Student: How does a minibinder cover a site where greasy side chains lie among charged groups and exposed backbone? The target is flagellar assembly factor FliW from Halodesulfovibrio.

Target sequence: MEKQKEIVIETRIGTQSVSMDKVIEFPRGLLGFENHHNFTLLQLRDASPFLVLQSTEEPKLGFLVADPYSFIDDYPVIINSVDEETLQVKDPSDVAVLVTVTIPHGRPENTALNLTGPILVNRKSRRGVQTPLNDRKIPTQLYLNIESS

Starting binder: GAVRLPDGRWVLNYTPEESDEILREVVQGPSPIDRKNWKASLKAVARRFFLGEEDDEDDEDDEDFDWSKVKDQ

This is the structural model for those sequences.
Amino acid sequence: MEKQKEIVIETRIGTQSVSMDKVIEFPRGLLGFENHHNFTLLQLRDASPFLVLQSTEEPKLGFLVADPYSFIDDYPVIINSVDEETLQVKDPSDVAVLVTVTIPHGRPENTALNLTGPILVNRKSRRGVQTPLNDRKIPTQLYLNIESS
Amino acid sequence: GAVRLPDGRWVLNYTPEESDEILREVVQGPSPIDRKNWKASLKAVARRFFLGEEDDEDDEDDEDFDWSKVKDQ
């Protein structure tokens, strides 16, 4: 059974036609944006580990995110009981992990993945959360070496 | 993969291939991730996301990309 309904949304990069069944509900929003609940993941470049988590309702609201496992061999992420309930987890292998990316103004050599606030998305329920990690062995950021030769 | 802790919580710790498989189902227009070109991918995505420029694919090898125009969100 195919869900074919597409919607047209406005985004930071213009008008996009997106599949409605890939809209992700964040019941608690994201950190600092708790009143924004509906997002979708855009792949702006084929094969990119970098994606945009775009609000379907506020065109200027989007976050640059990345697949952390493209860069880190060992990044353990705990699903706590509150997050498990919010995500409606039935199989933990249905849960994707994303991290936000910071490109500091004037200091692009300090571009980093932010490791202490991963975003979790359940591919079955289409629900998401941003959850804090408090494991003292995980660094706050992973610096990408974008200017190395 | 996913591992059950003794206290009943799940810990996720994926290989790149596992993560890619899951992400394909949640991303609009998914394709397999190519990690060899991540620097070019970051430049292309940053160009579109921060600068509003279209990706003409000719920019894939642009070594003179001006990062000073990119501002943190």

Tutor: It must bury nonpolar surface without stranding polar groups. All structures and outcomes here are computed, not measured.

Student: What do the binder replacements V27->F and S41->E do?

Tutor: Predicted binding stays about the same. F27 adds target Q43 to valine's partners, L41 and L51, but loses a backbone hydrogen bond to target K22. E41 forms a salt bridge with target R45. Gains and losses may cancel, and the start remains our baseline.

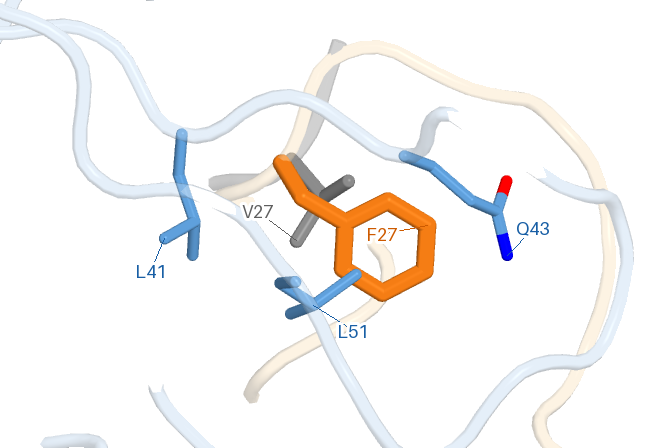
V27->F beside target L41, Q43 and L51, with the old side chain gray, the new one orange and target residues blue. Throughout, dashed lines are the polar contacts of just the one model drawn; the text counts only contacts that most of the models share.

Student: And D34->W, in the binder's loop?

Tutor: It is predicted to bind about as well. Tryptophan rests against target S70 and gives up a backbone hydrogen bond to target A47. Binder P32 picks up that partner, which may compensate.

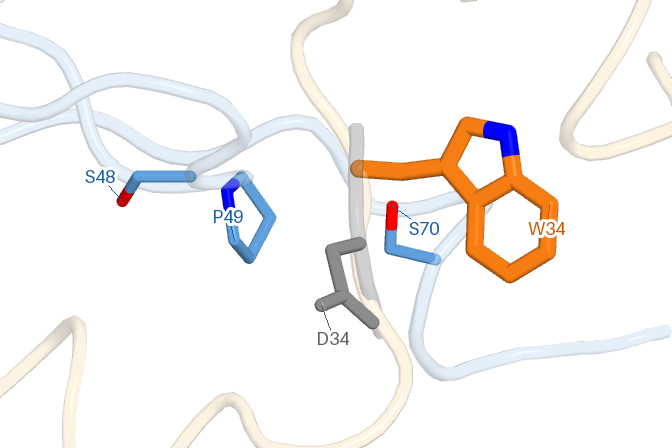
D34->W near target S48, P49 and S70, with the old binder overlaid on the new pose.

Student: What about A2->E, in the first strand?

Tutor: The prediction hardly moves. Glutamate keeps alanine's contact with target P92 and reaches S93, but its charge finds no partner.

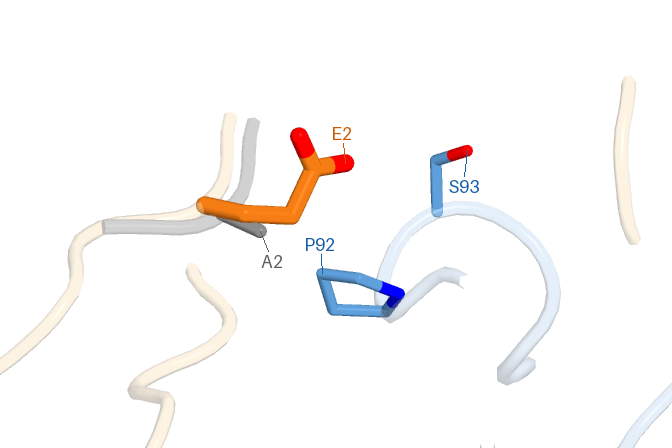
A2->E beside target P92 and S93.

Student: What does S31->T do in the loop?

Tutor: This design is predicted to bind more tightly and becomes the baseline. Threonine keeps serine's hydrogen bonds to target Q43 and the A47 backbone, so those don't explain the gain. Its branched side chain may steady the loop.

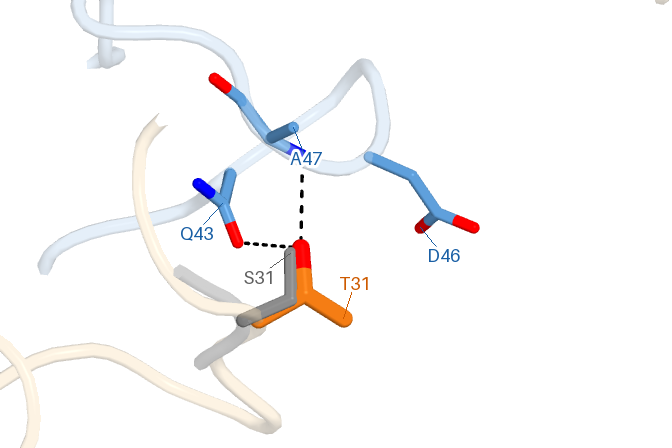
S31->T among target Q43, D46 and A47.

Student: Suppose N13->D comes with T31->S?

Tutor: The pair is predicted to bind worse. In the second strand, aspartate trades a hydrogen bond to target D74 for a like charge beside it, while serine undoes the earlier improvement. This design cannot separate the two effects.

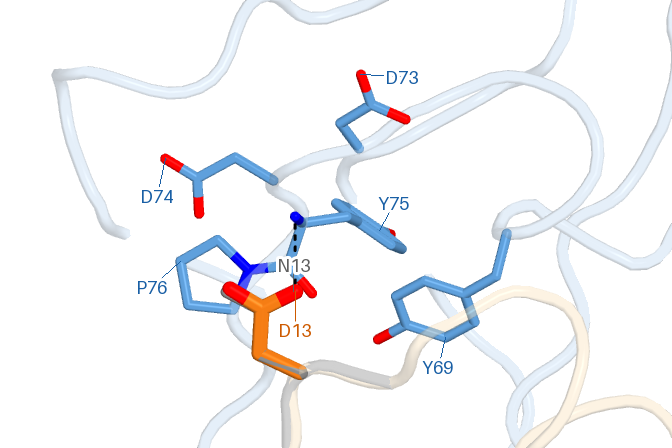
N13->D near target D74, Y75 and P76.

Student: How about V45->I and R48->E, in the second helix?

Tutor: It is predicted to bind more weakly. Isoleucine extends from target L44 to R45 and F50. Glutamate gains a salt bridge with target R45, but loses arginine's packing on target I13 and L44 and its hydrogen bond to the L44 backbone. Those losses may outweigh the new contacts.

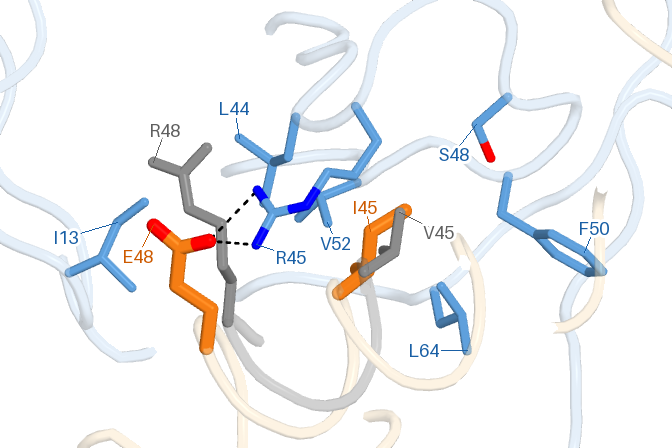
V45->I and R48->E near target I13, L44, R45 and F50.

Student: What happens with N13->L?

Tutor: Predicted binding is essentially unchanged. Leucine still lies against target D74 and Y75 without asparagine's hydrogen bonds to them, so those bonds seem dispensable.

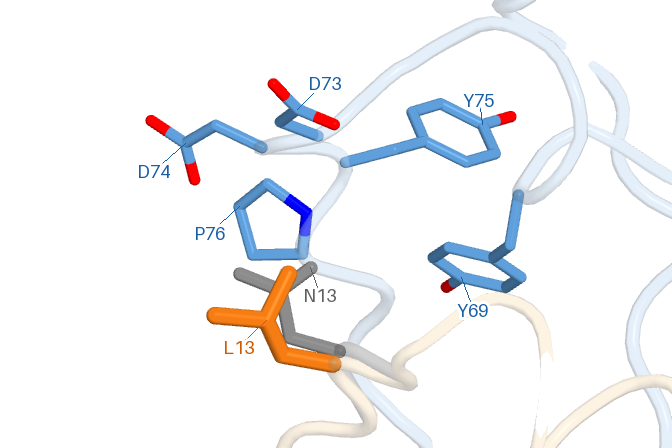
N13->L near target D74, Y75 and P76.

Student: And W38->R with F49->M, both in the second helix?

Tutor: Together they are predicted to bind worse. Tryptophan lies against target F50, F71, L144, N145 and I146; arginine keeps only F71 and hydrogen-bonds to the target's S70 backbone. Methionine retains target V52, G62, F63 and L64 but loses R12. Broad rings probably suit these largely nonpolar patches, though either replacement could be responsible.

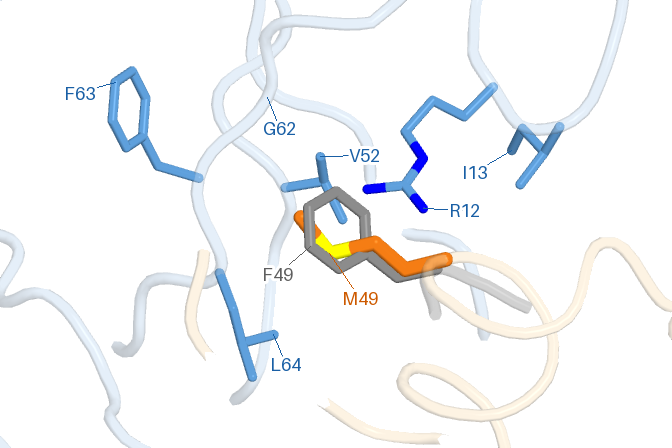
F49->M among target R12, V52, G62, F63 and L64.

Student: What does A44->L do in that helix?

Tutor: The design is predicted to bind more weakly. Leucine, like alanine, touches only target R45, while binder T31 loses hydrogen bonds involving target Q43 and A47. The extra bulk may shift the binder's loop.

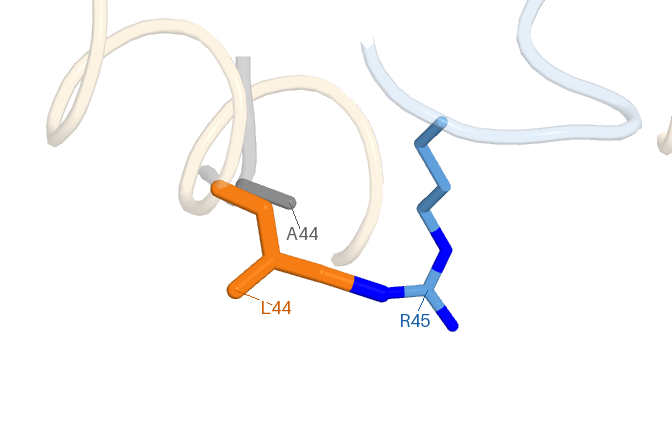
A44->L beside target R45.

Student: What about Y14->F, just after the second strand?

Tutor: It is predicted to bind much as before. Losing the hydroxyl removes hydrogen bonds to the target's backbone at P92 and V95, but the ring still meets target Y69 and V97, which apparently suffices.

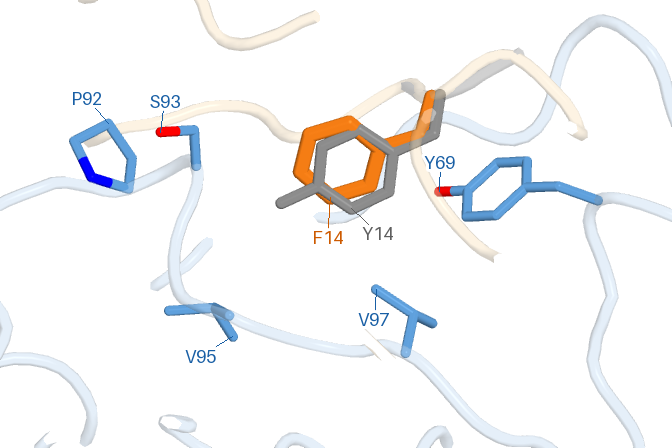
Y14->F among target Y69, P92, S93, V95 and V97.

Student: And L12->V, within that strand?

Tutor: Predicted binding holds steady. Valine keeps target P92 but no longer reaches I79, V95 or V97. The backbone hydrogen bond to target V77 survives, so strand pairing may matter more here than side-chain reach.

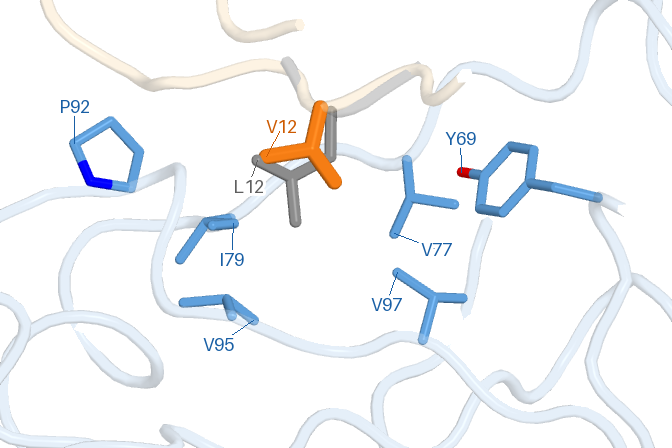
L12->V near target V77, I79, P92, V95 and V97.

Student: How does I33->N fare with R48->E?

Tutor: This combination is predicted to bind worse. In the loop, isoleucine's packing on target S48, P49 and D67 disappears, and neither new side chain finds a lasting partner. Both designs containing E48 fall behind, which casts suspicion on it without isolating it.

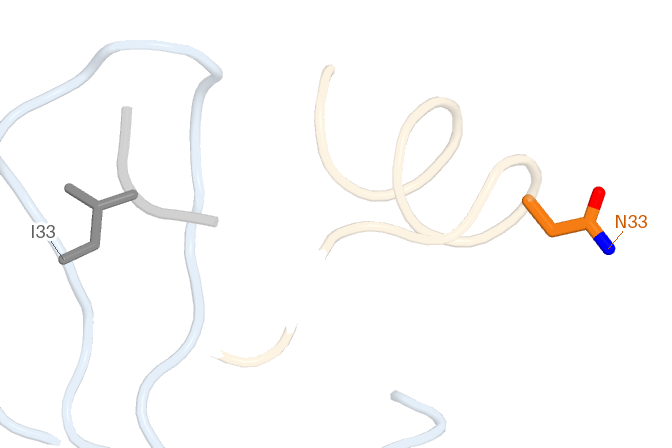
I33->N, with the old binder overlaid on the new pose and no target residue near enough to draw.

Student: What about N13->D alone?

Tutor: It is predicted to bind about like the baseline. Aspartate again sits near the like charge of target D74, keeping its hydrogen bond to the Y75 backbone. That points to T31->S as the likelier cause of the earlier pair's decline.

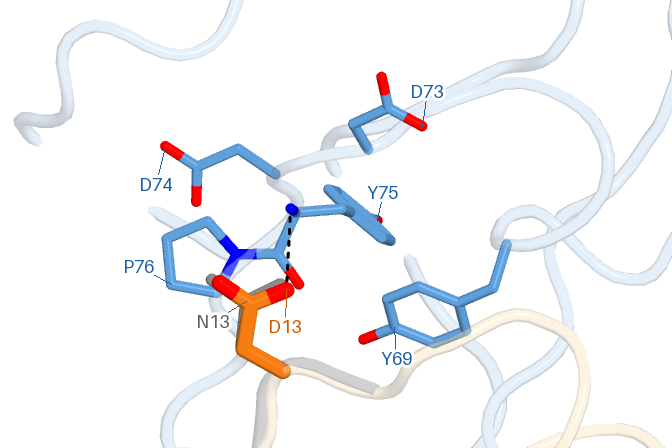
N13->D beside target D74, Y75 and P76.

Student: And K71->Y, in the binder's tail?

Tutor: The prediction shows no real change. Lysine only grazes target H105, whereas tyrosine settles against it, perhaps too peripherally to matter.

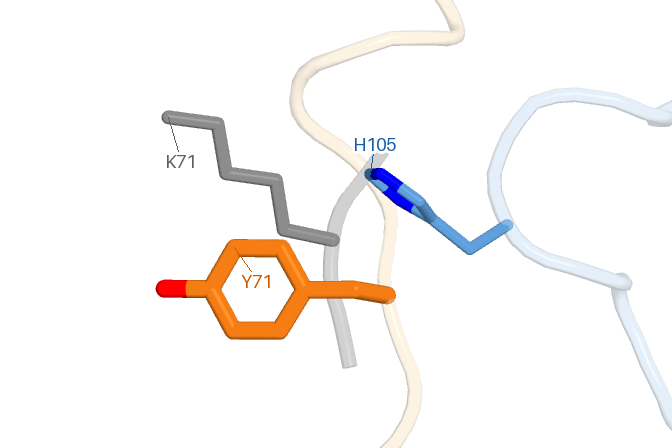
K71->Y beside target H105.

Student: What do L42->Y and F50->Y do in the second helix?

Tutor: They are predicted to bind more weakly. Y42 keeps target F50, adds I103 and I146, and hydrogen-bonds to T111. Y50 presses on target L64 and I103, which phenylalanine only brushes. Yet binder T31 and I33 lose contacts, so the added bulk may displace the loop.

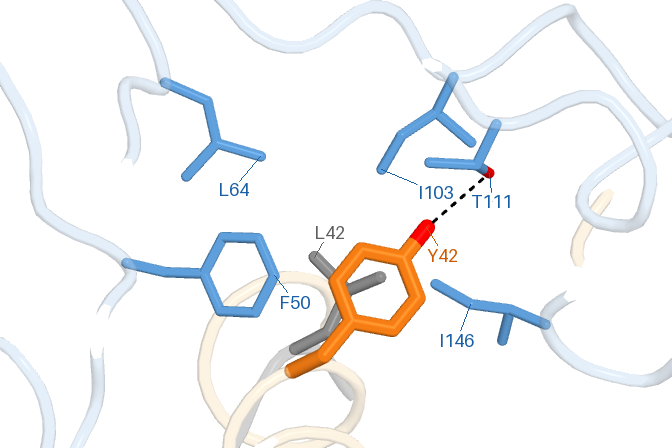
L42->Y among target F50, L64, I103, T111 and I146.

Student: How about E21->Q, in the first helix?

Tutor: Predicted binding is about level. Both side chains merely skim target R123, so the charge probably contributes little.

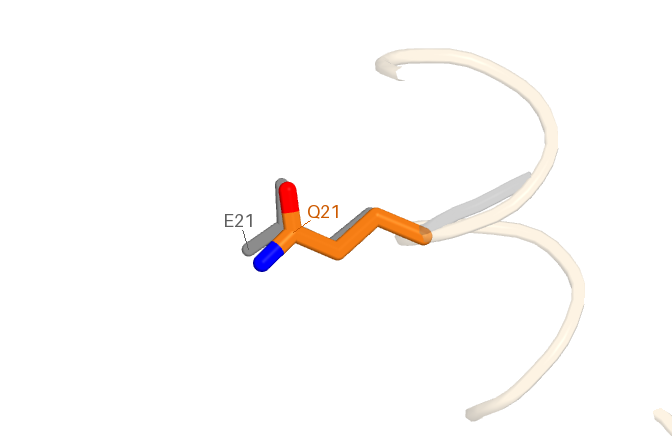
E21->Q, with no target residue close enough to draw.

Student: And R24->T with F49->I?

Tutor: This design is predicted to bind worse. Binder position 24, in the first helix, hardly meets target K22 either way. Isoleucine gains target L44 but loses G62, F63 and the backbone hydrogen bond to R12. Losing the ring seems the likelier cause, though no design changes F49 alone.

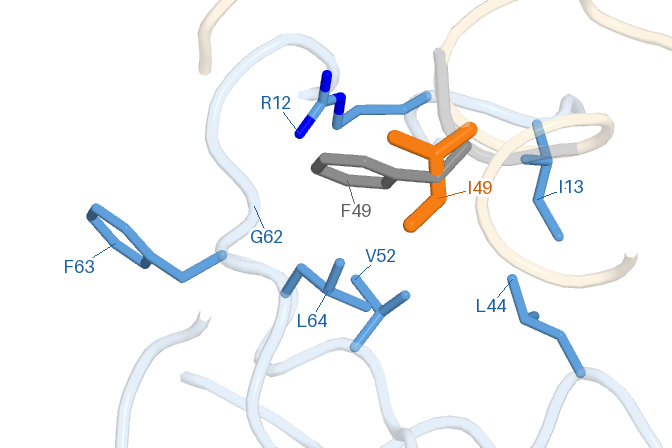
F49->I among target R12, L44, V52, G62, F63 and L64.

Student: What about P30->M and D34->N, in the loop?

Tutor: The pair is predicted to bind better and becomes the baseline. Methionine lies against target Q43, which proline scarcely reaches. Asparagine removes a negative charge while keeping the backbone hydrogen bond to target A47. Nearby, binder Q28 gains a hydrogen bond to the target's S17 backbone and loses one to T40. The loop may sit more comfortably, but neither replacement can claim sole credit.

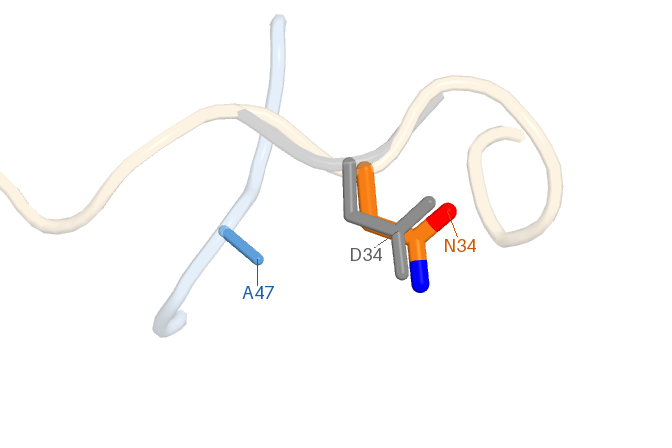
D34->N beside target A47.

Student: Which design is best overall?

Tutor: The one carrying S31->T, P30->M and D34->N. It is predicted to bind far better than the start, with a confidently modelled interface.

Final binder: GAVRLPDGRWVLNYTPEESDEILREVVQGMTPINRKNWKASLKAVARRFFLGEEDDEDDEDDEDFDWSKVKDQ

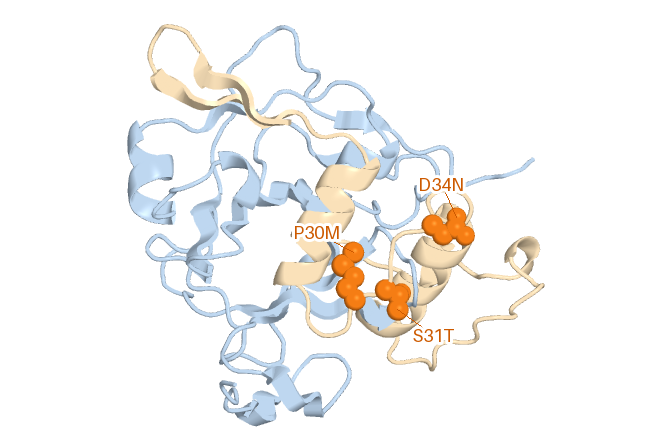
The final complex, with the target pale blue, the binder pale orange and side chains that differ from the start as orange spheres.

Student: So what does this target want from a binder?

Tutor: The predictions favor an extended grip. Binder W10 and L12 pair through their backbones with target I79 and V77, and I22, L23 and V26 cover nonpolar surface around target A96, L98 and V121, though those helix positions go untested. In the loop along target Q43 and A47, they favor threonine at binder position 31, and methionine at 30 together with asparagine at 34.

They also appear to favor aromatic W38 and F49 on the target's nonpolar patches, nonpolar I33 against target P49, and long, positive R48 by target L44, although that evidence comes from paired replacements. Binder positions 2, 12, 13, 14, 21 and 71 tolerate the replacements tried. The predictions argue against leucine in place of small A44, against tyrosines at 42 and 50 together, and against added contacts that come at the loop's expense.